User: The target is an NTF2 domain-containing protein from Agaricineae: MPPNSLPTFSHQKSLKESESTMSAAIVLPTLTNWTKNHITAIFQATNKADFTSSINAFLSDKASITLNGVKTSRAEFVSKVQAEKFDESGAVVSFISAVEVPKDGEQPVVAGSVGVSYNAIVAEGIVIRDAAITRQVTASVNVVIEQDPDVPKPPPSPIHGFFDGRRVMSLNQVSIEGPVPTQSA

The starting nanobody, numbered sequentially along its chain, is: QVQLQESGGGLVQPGGSLRLSCAASGFTLNKNRMYWVRQAPEKGLEWVSTITAYLGTTYYADSVKGRFTVSRDNAKNTLYLQMNSLKPEDAAQYYCAKNKGDGGKPGDDYRGQGTQVTVSS

Co-folded model of the target and the binder:
């Protein structure tokens, strides 16, 4: 048992833990990190159940969507995203830039707008010469994020994790995809 | 039950043209990403072309770009590959393919029996 300096460390640790606990309880992920994490989860879903769960955690049921300049229903957007971006294989998402504008600067994680651009390398389920076909998605997306009153609030529980009722209410995406350029000819 | 059947292969001279067909059943063609792949003797499969679900955006391997055109007829549920300016190196067994989707694993796909393209040299 190494009982070294624990009383002094425990005293300062208790104060630091109190401050850290209060900070963690106050701070949700930033709107930008929230957006990046959800986009990544959608790309990395490996089955339809995880994909559906990831989409529902991101998009409001009433989200307004424009894809490549065309107004698109939520259901059609979800179908197109699933059909055009995925087989059941993984993806690597690299974010290029992000801009965040909170609705209220004094409550910066509650609601606001985020613009992100990203590059995703997606492995398709068709295997050629023992490697999956890959494609590249390049996208710029602007989202408006709000607390969605239609999201049911679960009972408080330390085992079930933290509730986050934020959803995208408006999404405007411009994207293009194609094969990943190879390095050899 | 998902089924794919390729046809339209044959013997052609260099510089000639062929149009391959892929009849699909058991699923809606334009709701699925579709592929053309080929296999020459003593080689592994080679990706040739992709057409995306819904929008139908097309992509090609560098070796066929500008010479091959993938298309679909959604009313006939049929995928096509128009092959122009054929070269001896295009000789192969051609397959259309789709990923198995939900419940599938990487490397799982549906393919037909293929159709042989031979280019006389």
């Amino acid at each position: 048992m190494p009982p070294n300096s624990l009383p002094t460390f425990s005293h300062q640790k208790s104060l630091k833990e109190s401050e850290s606990t209060m900070s963690a309880a106050i701070v949700l992920p930033t709107l930008t990190n929230w957006t990046k994490n959800h986009i990544t989860a959608i790309f990395q879903a490996t089955n339809k159940a995880d994909f559906t769960s990831s989409i529902n955690a991101f998009l409001s049921d009433k989200a307004s969507i424009t894809l490549n300049g065309v107004k698109t229903s939520r259901a059609e957007f979800v179908s197109k995203v699933q059909a055009e971006k995925f087989d059941e294989s993984g993806a690597v998402v690299s974010f290029i830039s992000a801009v965040e504008v909170p609705k209220d600067g004094e409550q910066p994680v509650v609601a606001g707008s985020v613009g992100v651009s990203y590059n995703a390398i997606v492995a398709e389920g068709i295997v050629i010469r023992d490697a999956a076909i890959t494609r590249q998605v390049t996208a710029s997306v602007n989202v408006v994020i709000e607390q969605d009153p239609d999201v049911p609030k679960p009972p408080p529980s330390p085992i079930h994790g933290f509730f986050d009722g934020r959803r995208v209410m408006s999404l405007n995406q411009v994207s293009i995809e194609g094969p990943v350029p190879t390095q050899s000819a | 039950q998902v089924q794919l059947q390729e046809s339209g292969g044959g013997l052609v001279q260099p510089g000639g043209s062929l149009r391959l067909s892929c009849a699909a059943s058991g699923f809606t063609l334009n709701k699925n990403r579709m592929y053309w792949v080929r296999q020459a003797p003593e080689k592994g499969l080679e990706w040739v072309s992709t057409i995306t679900a819904y929008l139908g955006t097309t992509y090609y391997a560098d070796s066929v770009k500008g010479r091959f055109t993938v298309s679909r007829d959604n009313a006939k549920n049929t995928l096509y590959l128009q092959m122009n300016s054929l070269k001896p190196e295009d000789a192969a067994q051609y397959y259309c393919a789709k990923n198995k989707g939900d419940g599938g694993k990487p490397g799982d796909d549906y393919r037909g029996q293929g159709t042989q393209v031979t280019v006389s040299s």

Advisor: All structures and effects of sequence changes here are inferred from computational predictions, not measured.

User: Is binding to the target worse or better with N99Q in the binder's CDR3?

Advisor: Worse, by prediction. Glutamine keeps the amide and extends it by one carbon. Neither version is placed reliably on the target, so contacts cannot explain the difference. The starting design remains the current lead.

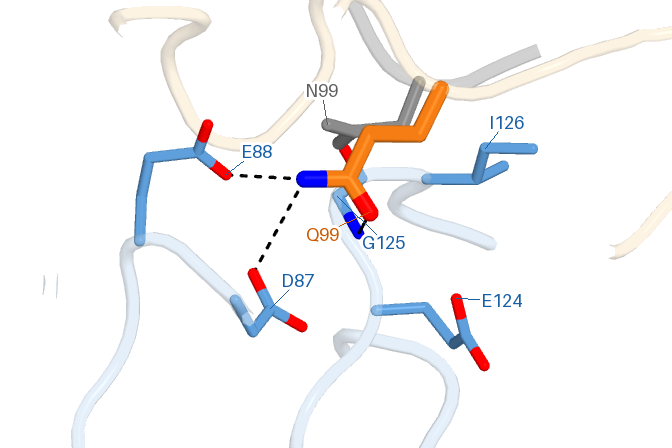
N99Q near target E124, G125 and I126, with the old side chain gray, the new one orange and target residues blue. The close-ups each come from a single predicted structure, whose polar contacts are dashed; some don't hold up in repeat predictions, and the text doesn't count them.

User: Does A97Y, also in CDR3, weaken the interaction?

Advisor: Yes, it weakens the predicted interaction. A methyl group gives way to a bulky aromatic ring, but the binding arrangement is too uncertain to show why that hurts.

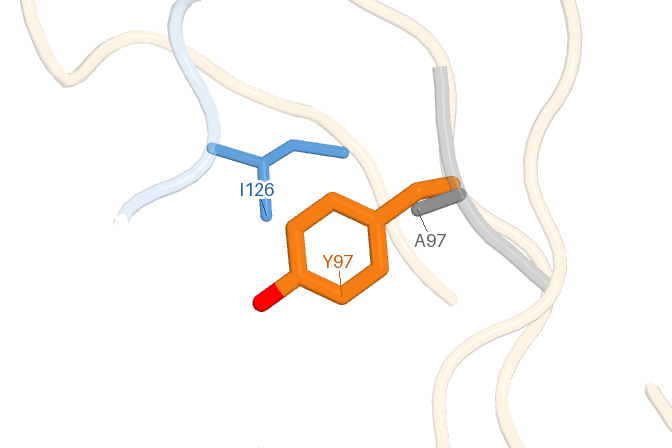
A97Y shown with target I126.

User: What happens to binding if we go with Y35K in CDR1?

Advisor: Predicted binding gets weaker. This trades an aromatic ring for a flexible, positively charged chain, and the nanobody still has no dependable position on the target.

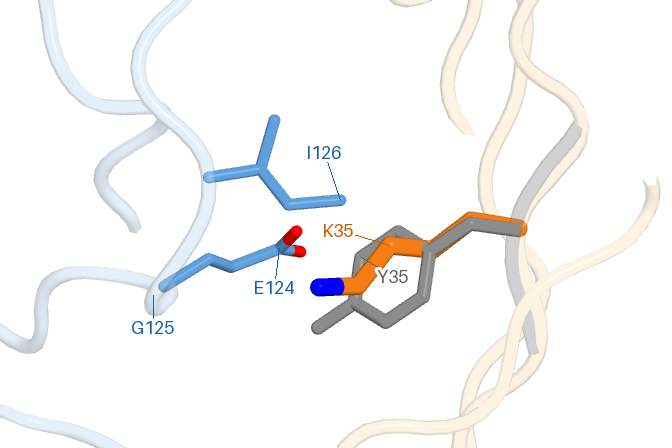
Y35K with target E124, G125 and I126, the old binder laid onto the new pose.

User: Does P106S in CDR3 make this a weaker binder?

Advisor: Yes, a weaker one in the prediction. Serine lifts proline's restraint on the backbone and might loosen the loop, though there are no trustworthy contacts to check that against.

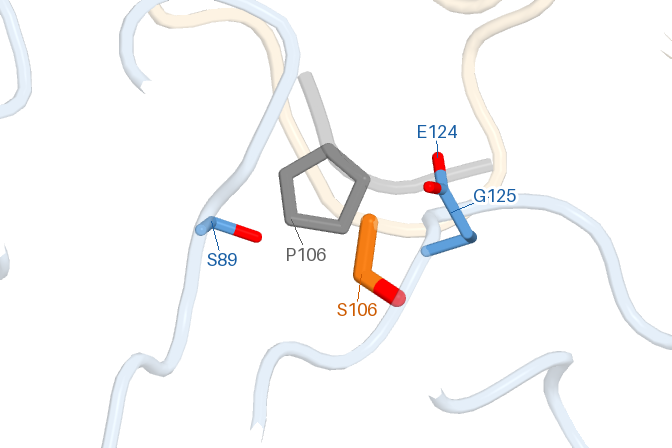
P106S shown with target S89, E124 and G125.

User: Is binding worse or better with R33K in CDR1?

Advisor: It is predicted to be worse. Lysine keeps the positive charge but lacks arginine's broad hydrogen-bonding group. With both placements uncertain, the cause stays open.

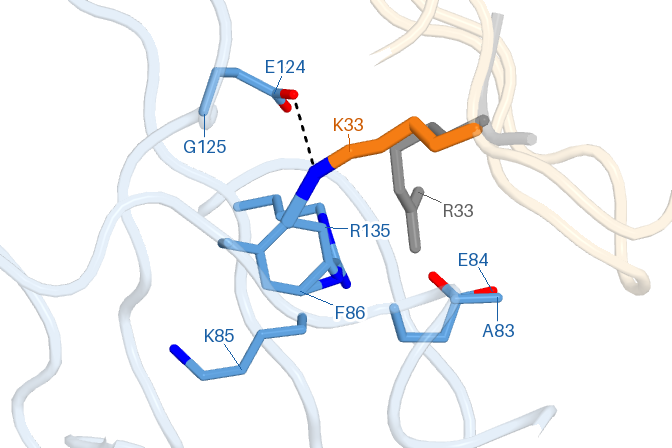
R33K shown with target E84, F86, E124 and R135.

User: Does Y35W weaken the interaction?

Advisor: Yes, the modelled interaction weakens, again without a credible docking arrangement. Tryptophan is aromatic but larger and lacks tyrosine's hydroxyl. The starting design is still the current lead.

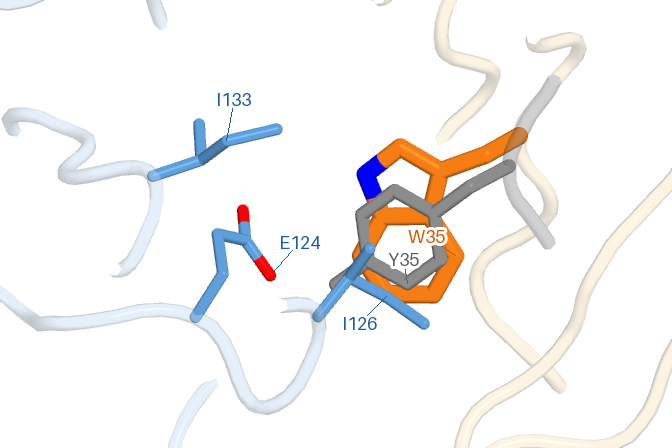
Y35W shown with target E124, I126 and I133.

User: What happens if we go with G103F in CDR3?

Advisor: Predicted binding improves, and the nanobody now takes a well-defined position. Where glycine offers no side chain, F103 rests against target A45, T46, N47, K48, F51 and Q82. Its ring probably anchors the loop by covering target F51 and the nonpolar parts of the surrounding residues. This mutant becomes the current lead.

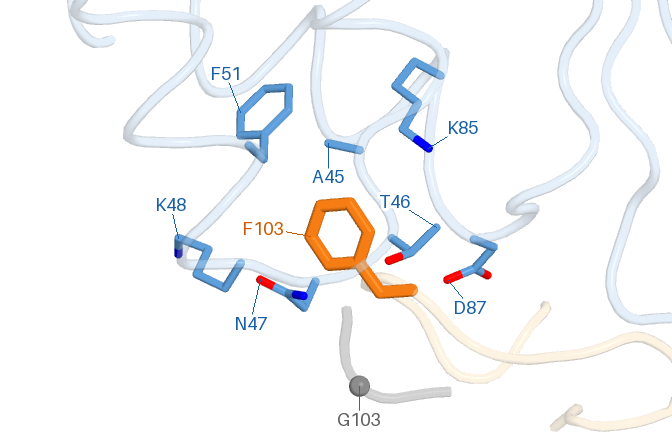
G103F with target A45, T46, N47, K48 and F51, the old binder laid onto the new pose.

User: Can you tell me whether D102Q, next door in CDR3, makes it a weaker binder?

Advisor: Not weaker, just about equivalent in the prediction. Aspartate and glutamine both lie against target Q82 and hydrogen-bond to it, which may be why little changes. Binder N99 gains a hydrogen bond to the backbone of target G125 without evident benefit, and the substitution is not kept.

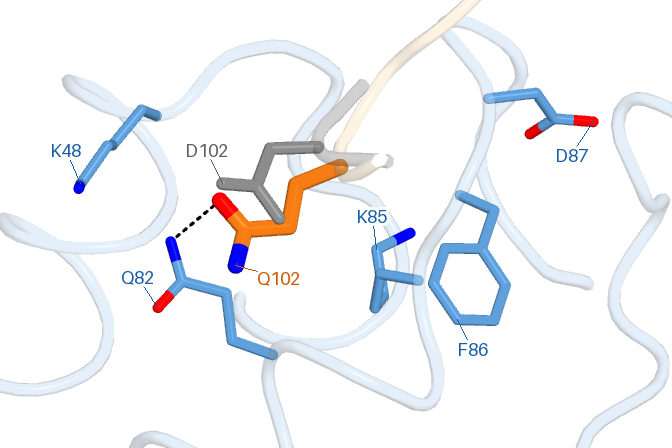
D102Q shown with target K48, Q82 and K85.

User: Is binding worse or better with G104S in CDR3?

Advisor: Better, as modelled. Serine keeps glycine's backbone hydrogen bond with target D87, and the differences appear elsewhere. Binder D102 gains backbone-to-backbone hydrogen bonds with target Q82 and K85, and binder N99 bonds to the backbone of target G125. Binder Y59 and F103 lose touch with target E177 and A45, respectively. Serine is less flexible than glycine, so it may hold the loop in a shape suited to backbone pairing. The current lead now carries G103F and G104S.

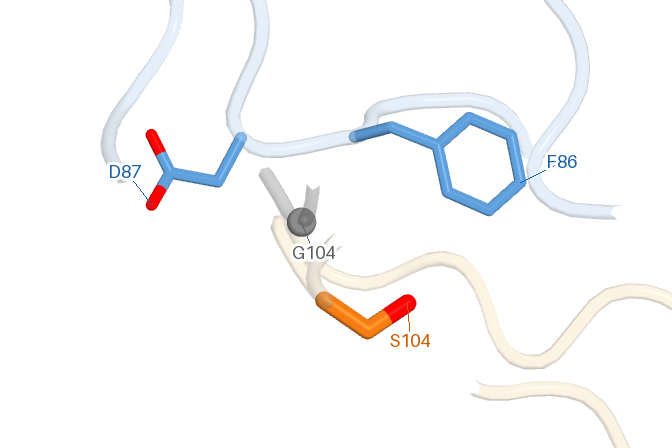
G104S shown with target F86 and D87.

User: Does going back to glycine with F103G weaken the interaction?

Advisor: Yes, the predicted interaction weakens greatly. F103 sits against target T46, N47, K48, F51, Q82 and K85, and pairs its backbone with that of K85. With glycine, the nanobody no longer has a reliable placement, so S104 apparently cannot compensate for the missing ring. F103 stays.

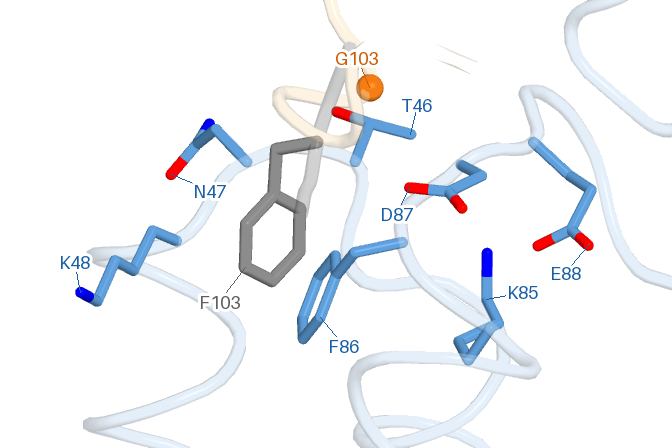
F103G shown with target T46, N47, K48 and K85.

User: What happens with D102Q now that S104 is present?

Advisor: Computed binding gets weaker. D102 pairs its backbone with target Q82 and K85, whereas glutamine leans on both and hydrogen-bonds to Q82, including its backbone. Binder F103 regains target A45, but binder N99, F103 and S104 lose their bonds to the backbones of target G125, K85 and D87, respectively. A substitution that is neutral with G104 seems to disturb the loop's pairing with S104 in place. The current lead is unchanged.

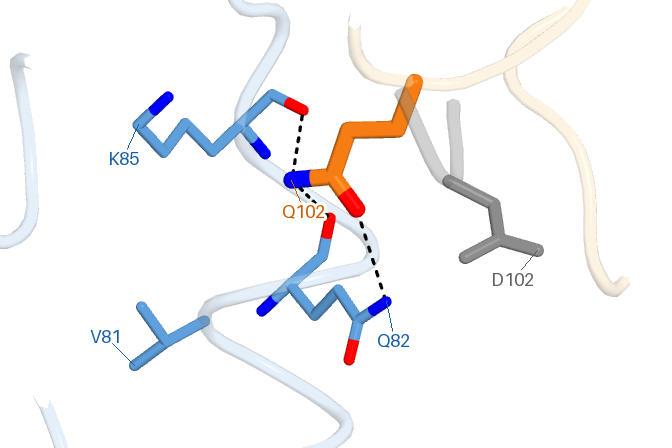
D102Q shown with target V81, Q82 and K85.

User: I wonder whether D102S makes this a weaker binder.

Advisor: Not weaker; it is predicted to be stronger, in fact. In place of aspartate's backbone pairing with target Q82 and K85, serine nestles against Q82 and hydrogen-bonds to its backbone. Binder R33 now meets target F86, and binder Y35 touches target G125 and bonds to its backbone. Binder N99 loses a hydrogen bond to target E124, and binder D109 eases away from target I126.

Glutamine also removes the charge without helping, so serine's small size may be what lets the interface settle. D102S joins G103F and G104S in the current lead.

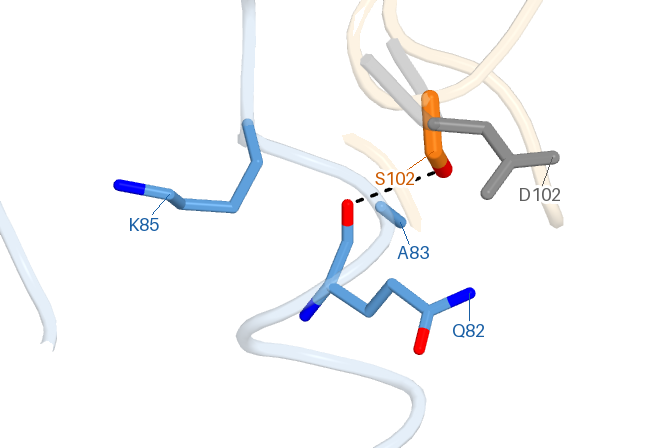
D102S shown with target Q82, A83 and K85.

User: Is binding worse or better with K105Y in CDR3?

Advisor: Far worse, by prediction. K105 lies along target D87 and forms a salt bridge with it, while the uncharged tyrosine contacts target E88 instead. Binder Y35 also loses its hold on target G125, and binder T50 its hydrogen bond to target E124. The charge pair plausibly helps position the loop, and K105 is kept.

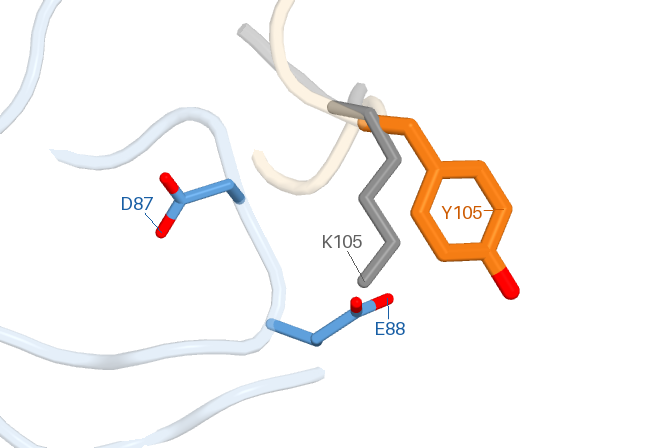
K105Y shown with target D87 and E88.

User: Does the smaller substitution K105N weaken the interaction?

Advisor: Yes, the modelled interaction weakens sharply. The salt bridge to target D87 disappears, and asparagine only grazes target K85, E88 and G125. Despite new contacts elsewhere, binder R33 and Y35 let go of target F86 and G125, respectively. Both a large and a small neutral residue fare badly, which points to lysine's charge and reach. The current lead stands.

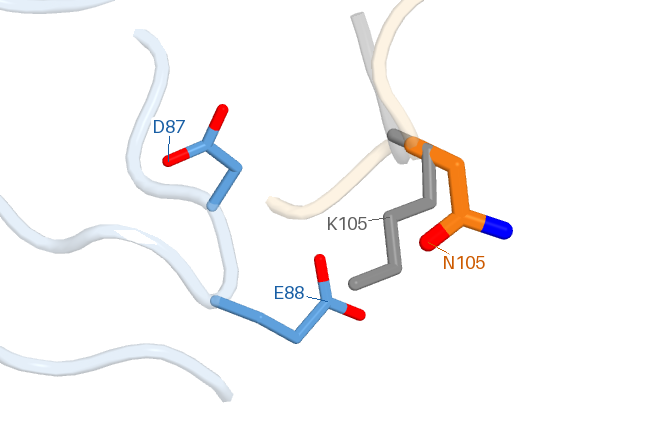
K105N shown with target D87 and E88.

User: What happens to binding with P106N?

Advisor: It is expected to get much weaker. P106 fits against target F86, G125 and A132, a largely nonpolar patch, whereas polar asparagine merely brushes target F86, E124, G125 and V127. Binder T50 also loses its bond to target E124. Proline probably supplies both a snug surface and a fixed bend, and it stays.

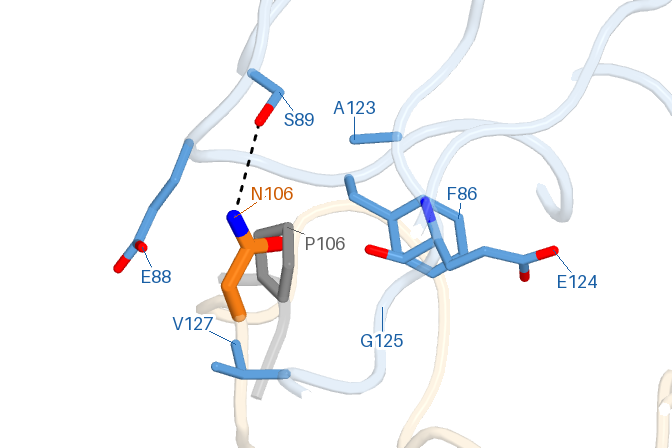
P106N shown with target F86, E124, G125 and V127.

User: Would D109S in CDR3 make this a weaker binder?

Advisor: Yes, a much weaker one in the prediction. The local contacts do not explain it: aspartate only skims target G125 and I126, and serine skims G125. Elsewhere some contacts form, while binder R33, W47 and T50 lose theirs with target F86, P179 and E124, respectively. D109 may support the loop's shape indirectly, and the current lead retains it.

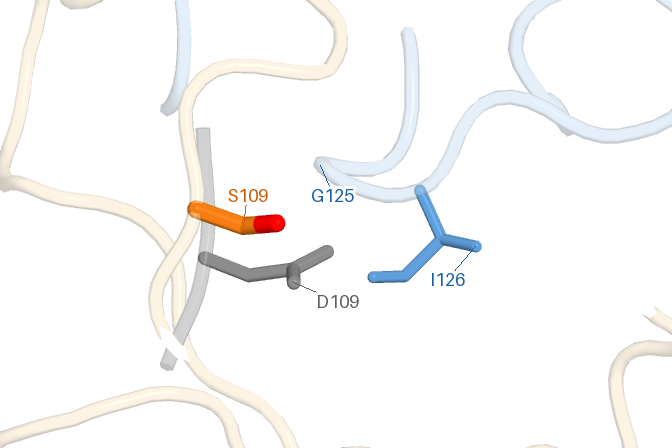
D109S shown with target G125 and I126.

User: Is binding worse or better with P106V?

Advisor: Far worse, as computed. Proline's close fit to target F86, G125 and A132 gives way to glancing contacts with target D87, E88, S89, G125 and V127. Binder R33 and Y35 also lose target F86 and G125, respectively, while finding other partners. Valine is hydrophobic, so nonpolar character alone seems insufficient, and proline's ring geometry probably matters. The substitution is dropped.

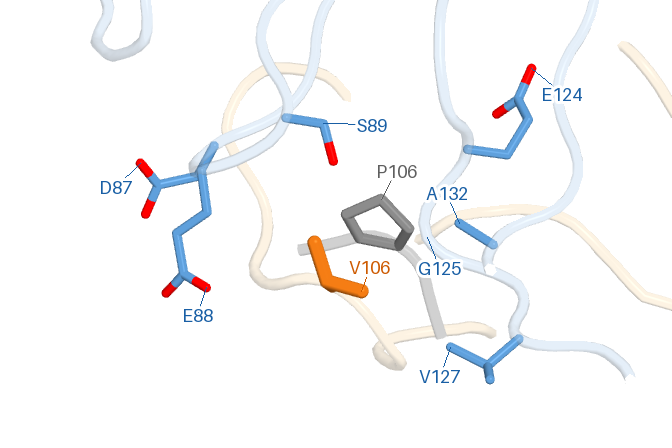
P106V shown with target D87, E88, G125, V127 and A132.

User: Does F103D weaken the interaction?

Advisor: Yes, the predicted loss is large. F103 covers the target patch around K48 and F51 and pairs its backbone with target K85 and D87. With aspartate, no convincing placement remains. Although target lysines are nearby, this site appears to need a broad nonpolar surface more than an opposite charge, consistent with glycine's poor showing. The current lead keeps F103.

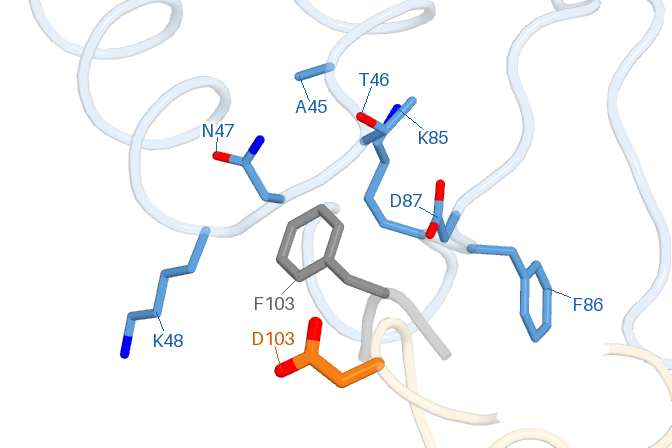
F103D with target T46, N47, K48, K85 and D87, the mutant laid onto the earlier design's pose.

User: Which design comes out best overall?

Advisor: The one carrying D102S, G103F and G104S, which has a confidently modelled interface and is predicted to bind far better than the start. Its sequence is: QVQLQESGGGLVQPGGSLRLSCAASGFTLNKNRMYWVRQAPEKGLEWVSTITAYLGTTYYADSVKGRFTVSRDNAKNTLYLQMNSLKPEDAAQYYCAKNKGSFSKPGDDYRGQGTQVTVSS

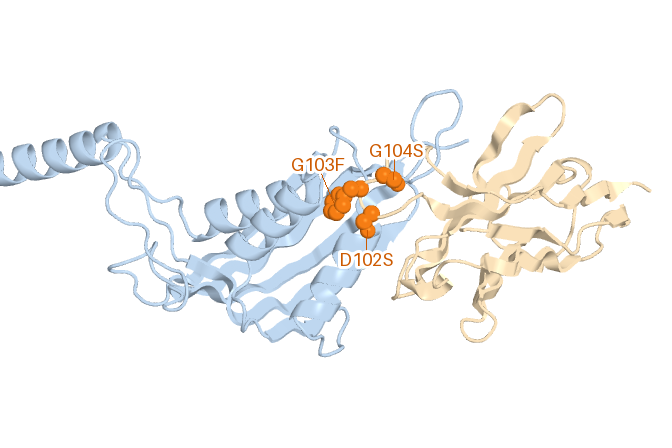
The whole final complex, with the target pale blue, the binder pale orange and the side chains that differ from the start as orange spheres.

User: What does this target want from a binder?

Advisor: The predictions favor a CDR3 that sets a phenylalanine at 103 against the target patch around T46, K48 and F51, and pairs its backbone with target K85 and D87. Small polar serines suit the flanking positions 102 and 104. Binder position 105 does best with a positive lysine facing target D87, and 106 with a rigid proline against target F86, G125 and A132.

Around that loop, the modelled interface meets the target's acidic residues with complementary groups. Binder R33 forms salt bridges with target E84, E124 and E177, while binder Y35, T50 and Y59 hydrogen-bond to target E124. The binder's framework residues V37, L45 and W47 cover nonpolar target I126, I128, I133 and P179. These roles rest mainly on the final predicted structure, since among those binder positions only 33 and 35 are varied, and only while placement is uncertain.

The predictions argue against glycine or aspartate at binder position 103, glutamine at 102 alongside S104, neutral replacements for K105, and exchanging P106. They also favor keeping D109, even though it makes little direct contact with the target.